The target was a virion structural protein from unclassified Caudoviricetes.

Target sequence: MFASIKEWFRNHVRTIRIAKLEEKHRKDVKAFLDKIDKWGLTVRKGRVVGNAKDISISNDARVELEVEYKTIVWEHQQALKAL

Starting nanobody, numbered sequentially: QVQLQESGGGLVQAGGSLRLSCAASGGTSSINFMAWFRQAPGKAREFAAGIGRNGSPLDYEDSVKGRFTISRDNAKNTMYLQMNSLKPEDTAVYYCAALRRSSGSDGYTSDFKSYWGKGTQVTVSS

Modelled complex:
Amino acid sequence: MFASIKEWFRNHVRTIRIAKLEEKHRKDVKAFLDKIDKWGLTVRKGRVVGNAKDISISNDARVELEVEYKTIVWEHQQALKAL
Amino acid sequence: QVQLQESGGGLVQAGGSLRLSCAASGGTSSINFMAWFRQAPGKAREFAAGIGRNGSPLDYEDSVKGRFTISRDNAKNTMYLQMNSLKPEDTAVYYCAALRRSSGSDGYTSDFKSYWGKGTQVTVSS
């Protein structure tokens, strides 16, 4: 019971931290998606693709944008693991 | 200023194994993530595996899961890709990438800079 009180506080703090991390992640993803939407692009299944069939993107530009997207995802994953 | 050098590529029979290395130099304490990408003949460069600063694997492309293992030795500033059960479809130039957070990041746009090696050829014969 005494160990459970300390554990209860730790779990409560962890829950709050997870909620804050999830909110930050949603904002970061939204900011990225809004940025590339100006160029007619979106993300589908981790890939940067055109919103319409006639939108093309160079391989180099696609790779750089996908790297940016993956760093957003990986920062979130690492922050969750550190809780 | 980060410099990356791949090694360990070569010719291997299907079912064989190779271990790729990527040695990093220049500003290596600021590298947040490292990754392997690969480019098969006539195809776009595609993500293969990624690893975090703490040495935890973060992500694998579906076609390499269970066969490839990414790892990192921070004392040597070197990332590895252990490739087992190789298939002819794994034939590609393998690129090392390092991702570094820029000073003064606000977190709303990607402030990571990417650095790339020159690549190492892996050829898997059937």
């Amino acid at each position: 019971m005494f160990a459970s009180i300390k554990e209860w506080f730790r779990n409560h703090v962890r829950t709050i931290r997870i909620a804050k991390l999830e909110e930050k992640h949603r904002k970061d993803v939204k900011a990225f998606l809004d940025k590339i939407d100006k160029w007619g692009l979106t993300v589908r299944k981790g890939r940067v693709v055109g919103n319409a069939k006639d939108i093309s993107i160079s391989n180099d530009a696609r790779v750089e944008l996908e790297v940016e997207y993956k760093t957003i995802v990986w920062e979130h994953q690492q922050a969750l693991k550190a809780l | 200023q980060v410099q990356l050098q791949e090694s360990g590529g070569g010719l291997v029979q299907a079912g064989g194994s190779l271990r790729l290395s990527c040695a990093a130099s220049g500003g290596t304490s600021s590298i947040n993530f490292m990754a392997w990408f690969r480019q098969a003949p006539g195809k776009a460069r595609e993500f293969a595996a990624g690893i975090g600063r703490n040495g935890s694997p973060l992500d694998y492309e579906d076609s390499v899961k269970g066969r490839f293992t990414i790892s990192r030795d921070n004392a040597k500033n070197t990332m590895y890709l252990q490739m087992n059960s190789l298939k002819p479809e794994d034939t590609a130039v393998y690129y090392c990438a390092a991702l570094r957070r820029s000073s003064g990041s606000d977190g709303y746009t990607s402030d990571f800079k990417s650095y790339w090696g020159k690549g190492t050829q892996v050829t898997v014969s059937s």

All structures and outcomes here were computed, and no affinity measurement backs them.

Trial 1 changed the binder's Y to S at position 108, in CDR3, where the tyrosine grazed target D28 and A31. The substitution was expected to hurt binding badly. The variant had no reliable pose, and such faint original contacts did not explain the loss.

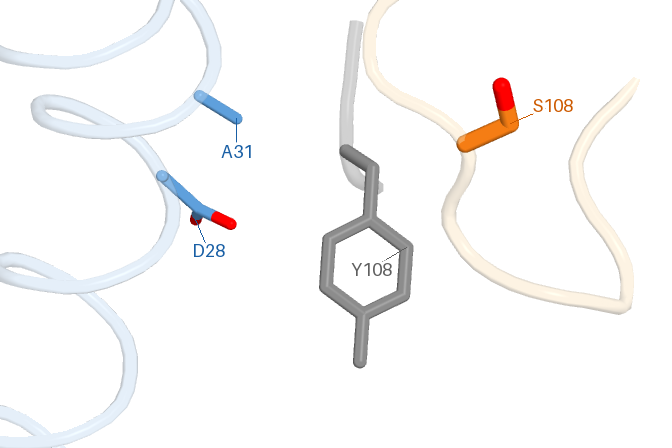
Y to S at position 108 on the earlier pose, near D28 and A31, with the old side chain gray, the new orange and target residues blue. These views use one predicted model apiece and draw its polar contacts as dashes; the description keeps to bonds found in a majority of the models.

Trial 2 combined N to A at position 54, G to D at 107, S to K at 110 and F to Y at 112. The first three had brushed target Q78, D28 and E68, respectively, while F112 packed against T71 and E75. The set was expected to hurt. Its placement was uncertain, and no single substitution could be blamed.

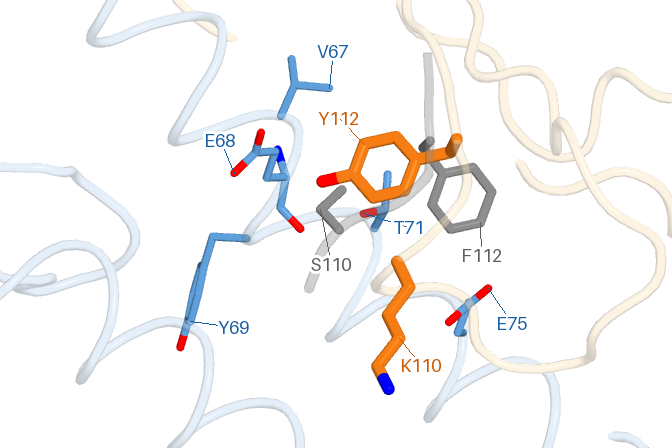
F to Y at 112 and S to K at 110 on the earlier pose, near target E68, T71 and E75.

Trial 3 changed L to T at position 58, a CDR2 residue resting on target W74 and Q78. This was expected to hurt greatly. No dependable pose emerged; the smaller, more polar threonine may have suited the tryptophan's surroundings poorly.

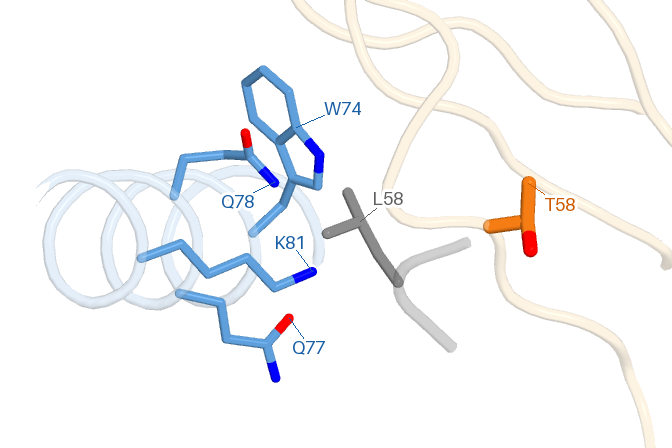
L to T at 58, near target W74 and Q78.

Trial 4 made F to V at position 33, L to F at 99, G to A at 107 and F to Y at 112. Binder F33 had covered target T71, W74, E75 and Q78; L99 met V67 and W74; G107 skimmed D28; and F112 met T71 and E75. Together they were expected to hurt, and the pose was unresolved. Shrinking the broadly packed F33 was one possible cause.

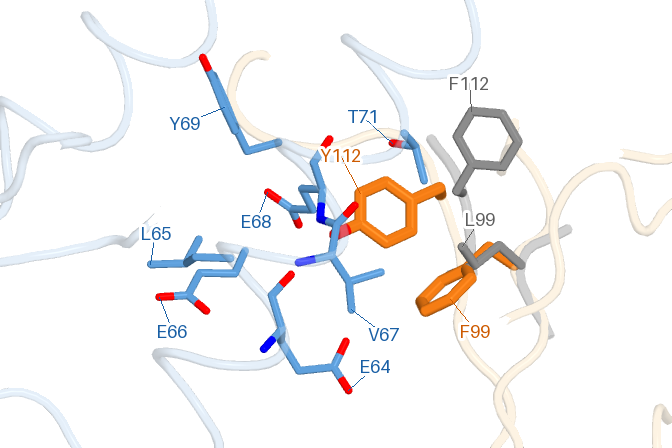
F to Y at 112 and L to F at 99 on the earlier pose, near target V67 and T71.

Trial 5 tested F to L at position 112 alone, replacing the ring that lay against target T71 and E75. It was expected to hurt. No trustworthy pose remained, suggesting that a hydrophobic side chain was not enough and that the ring's size or flatness mattered.

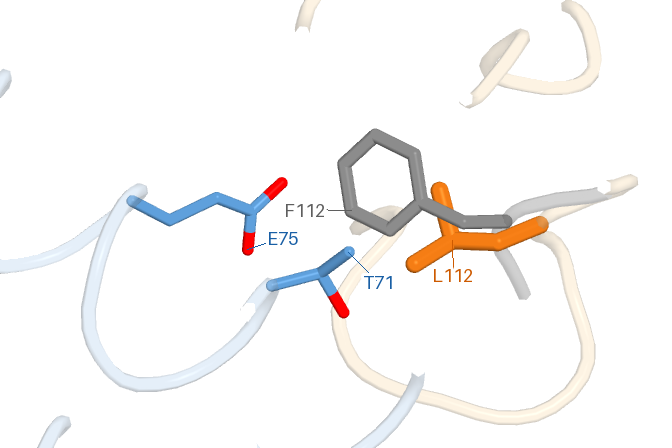
F to L at 112 on the earlier pose, near target T71 and E75.

Trial 6 changed Y to H at position 108, again at the fringe beside target D28 and A31. Histidine was expected to help greatly, and this variant became the running best. H108 held no lasting target contact, but binder R101 gained packing on target T71, and binder F112 on V67. The benefit was probably indirect, through the way CDR3 settled.

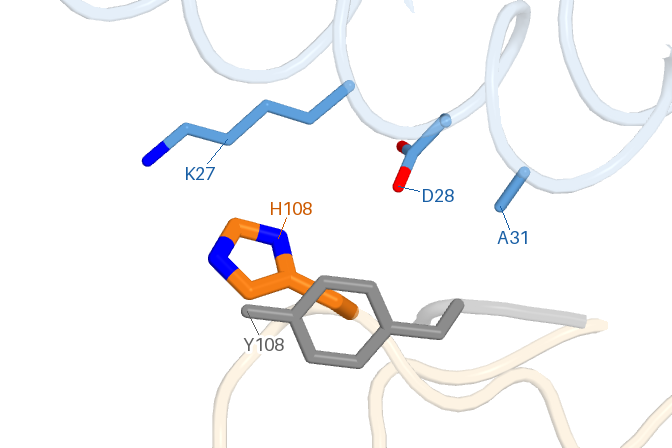
Y to H at 108, near target K27, D28 and A31.

Trial 7 paired L to F at position 99 with S to R at 103. The leucine had packed on target V67 and W74, and the serine had grazed K24. The pair was expected to help, and both entered the running best. F99 kept the leucine's partners and added T71, while R103 found no stable partner and binder W116 lost its packing on V67. The larger ring plausibly filled the space along the helix better, though it was not tested alone.

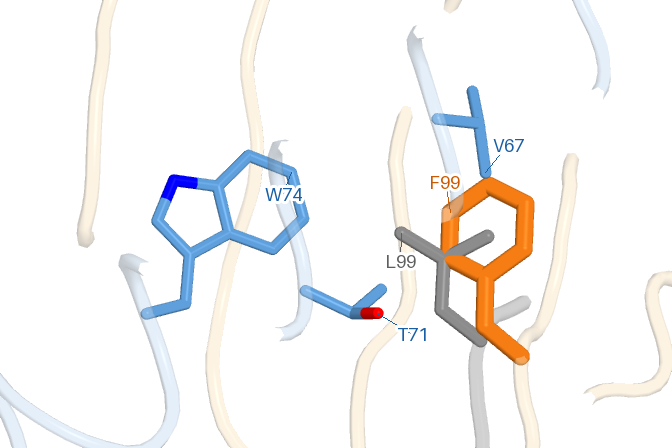
L to F at 99, near target V67, T71 and W74.

Trial 8 introduced F to V at position 33, G to H at 52, P to E at 57 and F to R at 112. F33 lay across target T71, W74, E75 and Q78, and F112 now across V67, E68 and T71; G52 and P57 only brushed Q78 and K81, respectively. The combination was expected to hurt severely. It could not be placed reliably, perhaps because two packing rings disappeared at once.

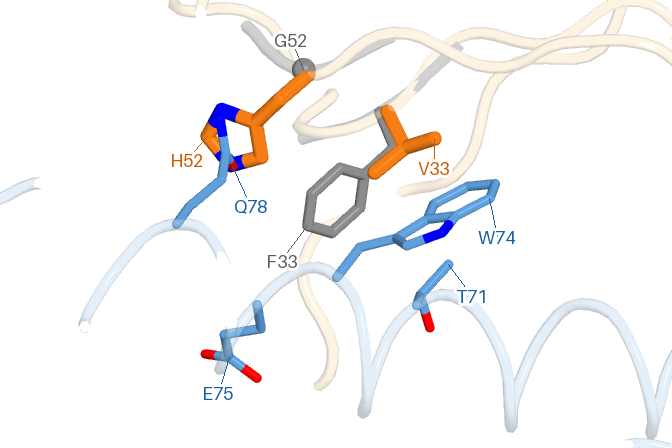
F to V at 33 and G to H at 52 on the earlier pose, near target W74 and Q78.

Trial 9 made F to Y at position 33, G to S at 50, D to Q at 59 and S to T at 114. F33 occupied its patch around target W74, which G50 grazed. D59 packed on W74 and formed a salt bridge with K70, and S114 hydrogen-bonded to E64. These changes were expected to hurt a great deal. The pose was uncertain; losing the charge at 59 may have contributed.

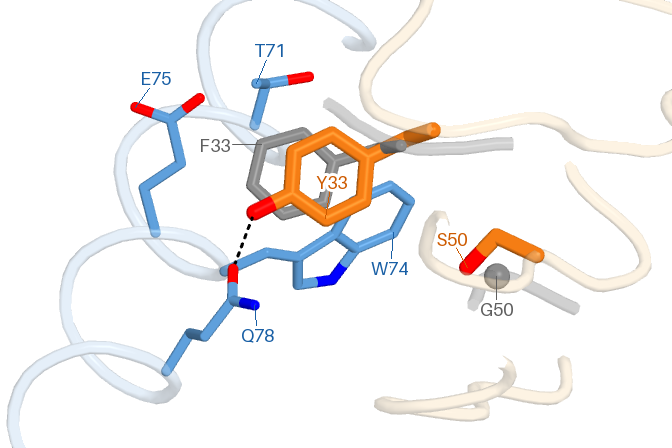
F to Y at 33 and G to S at 50, near target W74 and Q78.

Trial 10 combined F to Y at position 33, G to L at 52, R to K at 53 and F to L at 99. Both rings had packed on target T71 and W74, while G52 and R53 lightly met Q78. Again the set was expected to hurt badly, with no clear pose. Undoing the packing gained at 99 could have played a part.

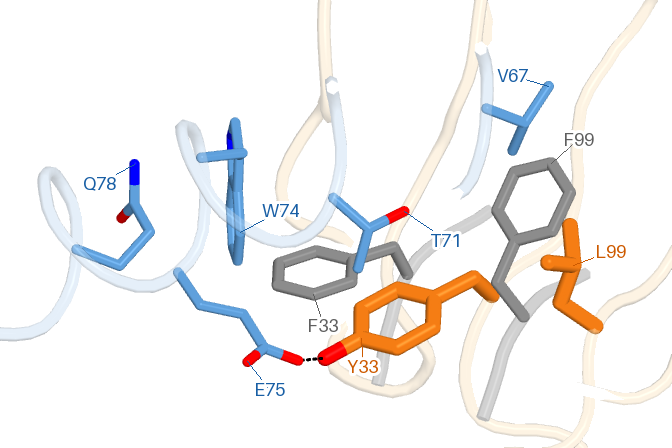
F to Y at 33 and F to L at 99, near target V67, T71 and W74.

Trial 11 changed R to Q at position 101. This CDR3 arginine formed salt bridges with target D28 and E75 and packed on T71 and I72, despite lying near the like-charged K24. Glutamine was expected to hurt greatly. It gave no credible pose, probably because a shorter, neutral side chain could not replace the charge pairing.

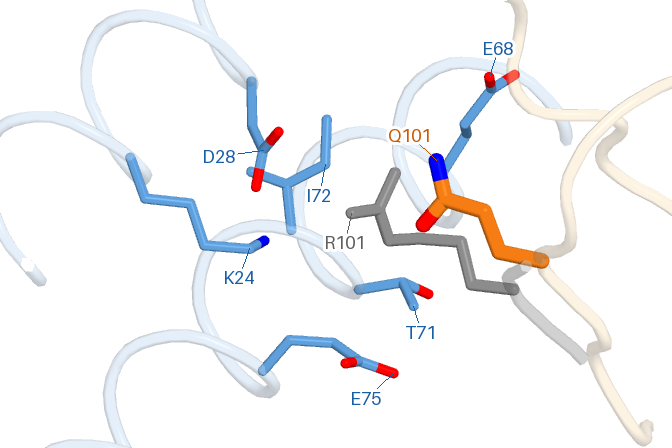
R to Q at 101, near target D28, I72 and E75.

Trial 12 joined F to Q at position 33, L to R at 58, R to Q at 101 and S to Y at 110. F33 and L58 had rested on target W74, R101 bridged D28 and E75, and S110 skimmed E68. The group was expected to hurt heavily, and its placement was unresolved. Glutamine at 101 had already been damaging alone, so the others' effects could not be read.

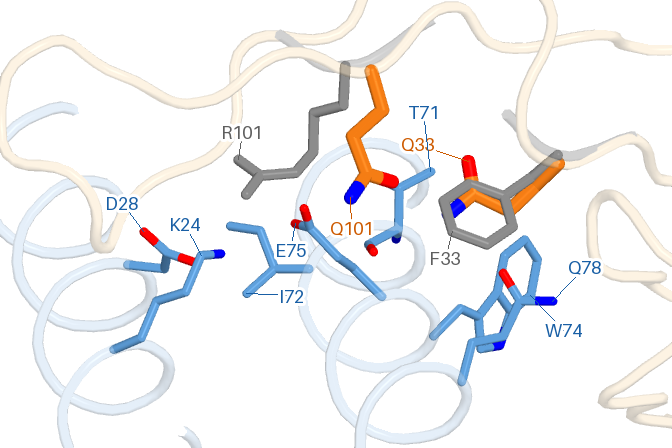
F to Q at 33 and R to Q at 101 on the earlier pose, near target D28, W74 and E75.

Trial 13 changed D to L at position 59, the CDR2 residue that paired with target K70 and leaned on W74. This was expected to hurt sharply. The binder shifted, leaving L59 only grazing W74. Binder F47 and L58 lost W74 and F33 lost E75, although P57 gained W74 and Q78 and R103 paired with E75. The aspartate's polar interactions had apparently helped hold the binder in place.

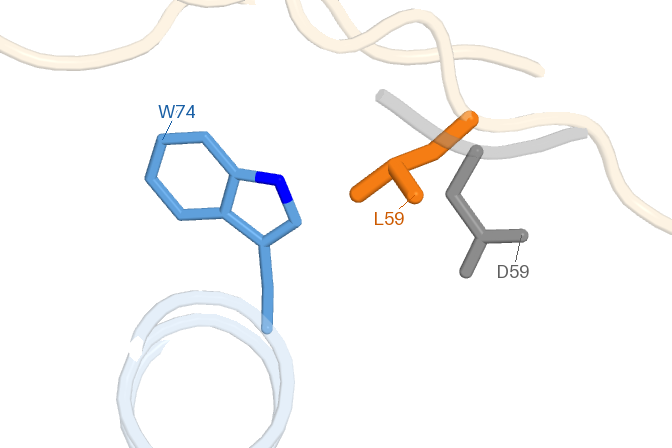
D to L at 59 beside target W74, with the old binder laid onto the new pose.

Trial 14 made G to Y at position 50, N to Y at 54, R to N at 101 and F to Y at 112. G50 had brushed target W74, N54 hydrogen-bonded to Q78, R101 paired with D28 and E75, and F112 packed on V67, E68 and T71. The set was expected to hurt considerably. No reliable pose appeared, consistent with the earlier cost of neutralizing position 101.

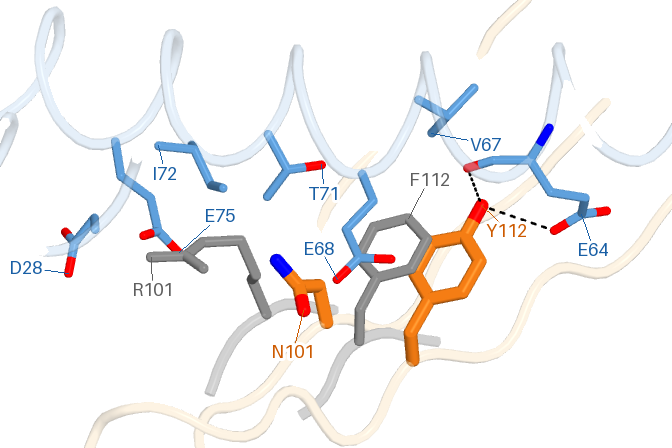
R to N at 101 and F to Y at 112, near target D28, T71 and E75.

Trial 15 combined I to F at position 31, L to I at 58, H to S at 108 and S to K at 110. L58 had packed on target W74 and S110 grazed E68, while I31 and H108 lacked lasting contacts. The substitutions were expected to help, and all entered the running best. Of the new residues, only S108 touched the target, faintly, at A31. However, binder S56 gained a backbone hydrogen bond to Q78, and P57 packed on W74 and Q77, suggesting that CDR2 had reseated. Serine at 108 had been damaging in trial 1, so its effect evidently depended on context.

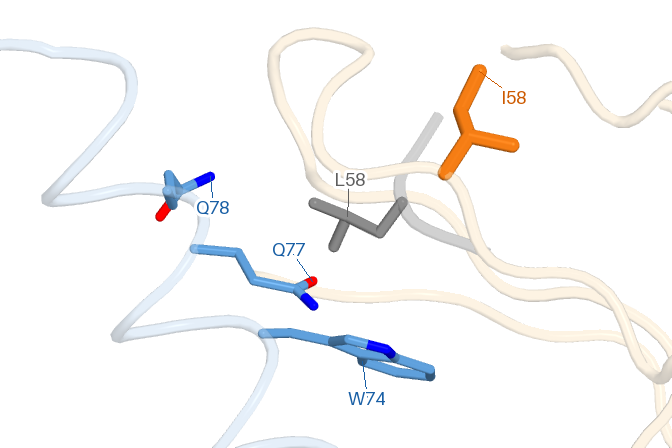
L to I at 58, near target W74, Q77 and Q78.

Trial 16 paired D to G at position 59 with R to F at 101. D59 now hydrogen-bonded to and packed on target W74, while R101 packed on I72 and paired with E75. The pair was expected to hurt greatly. G59 lost steady contact, and F101 packed only on T71. Binder N54, S56 and P57 made new contacts with W74, but F47 lost it, and F33 lost E75 and Q78. The new contacts seemingly could not replace two charged anchors.

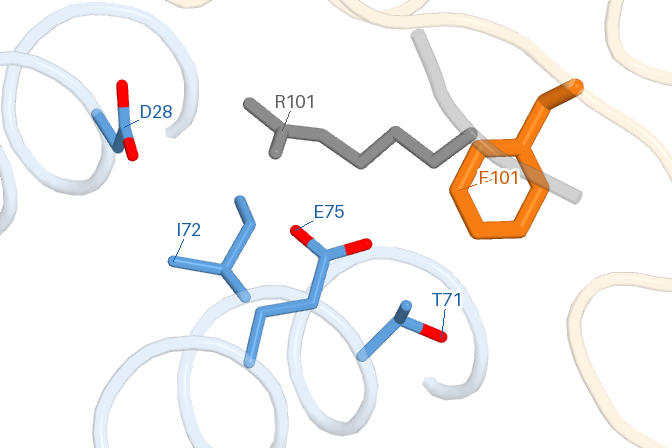
R to F at 101, near target T71, I72 and E75.

The design from trial 15 was the best overall, with a confidently modelled interface and far better predicted binding than the start. It carried F31, I58, F99, R103, S108 and K110.

Final sequence: QVQLQESGGGLVQAGGSLRLSCAASGGTSSFNFMAWFRQAPGKAREFAAGIGRNGSPIDYEDSVKGRFTISRDNAKNTMYLQMNSLKPEDTAVYYCAAFRRSRGSDGSTKDFKSYWGKGTQVTVSS

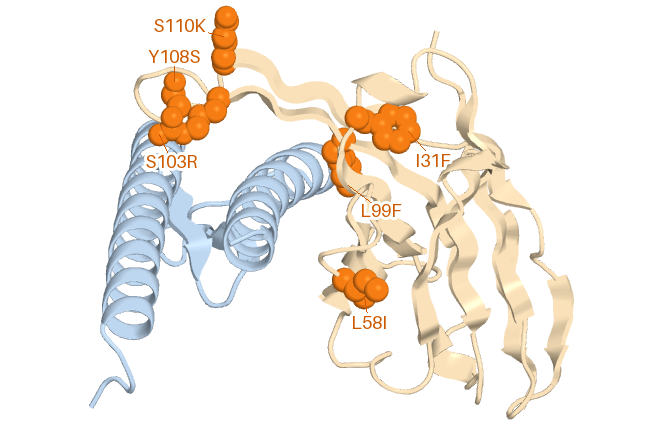
The final complex, with the target pale blue, the binder pale orange and side chains differing from the start as orange spheres.

The predictions favored aromatic cover along the target helix from V63 to Q78. Binder F33, F47 and F99 packed on W74, F112 on V67, E68 and T71, and framework F37 and W116 on V63. Around these rings, they favored arginine at 101 against target E75, and aspartate at 59, which finished hydrogen-bonded to W74. Further polar links joined binder E46 to target R47 and R62, R103 to D28, T109 to E68, and S114 and W116 to E64.

The predictions argued against removing the charge at binder position 59 or 101, or the ring at 112. Every variant replacing F33 also fared worse, though always alongside other substitutions. Position 58 accepted hydrophobic leucine or isoleucine but not threonine, even though it ended without direct contact. Like position 108, it suggested that a residue could matter through how it set up its loop.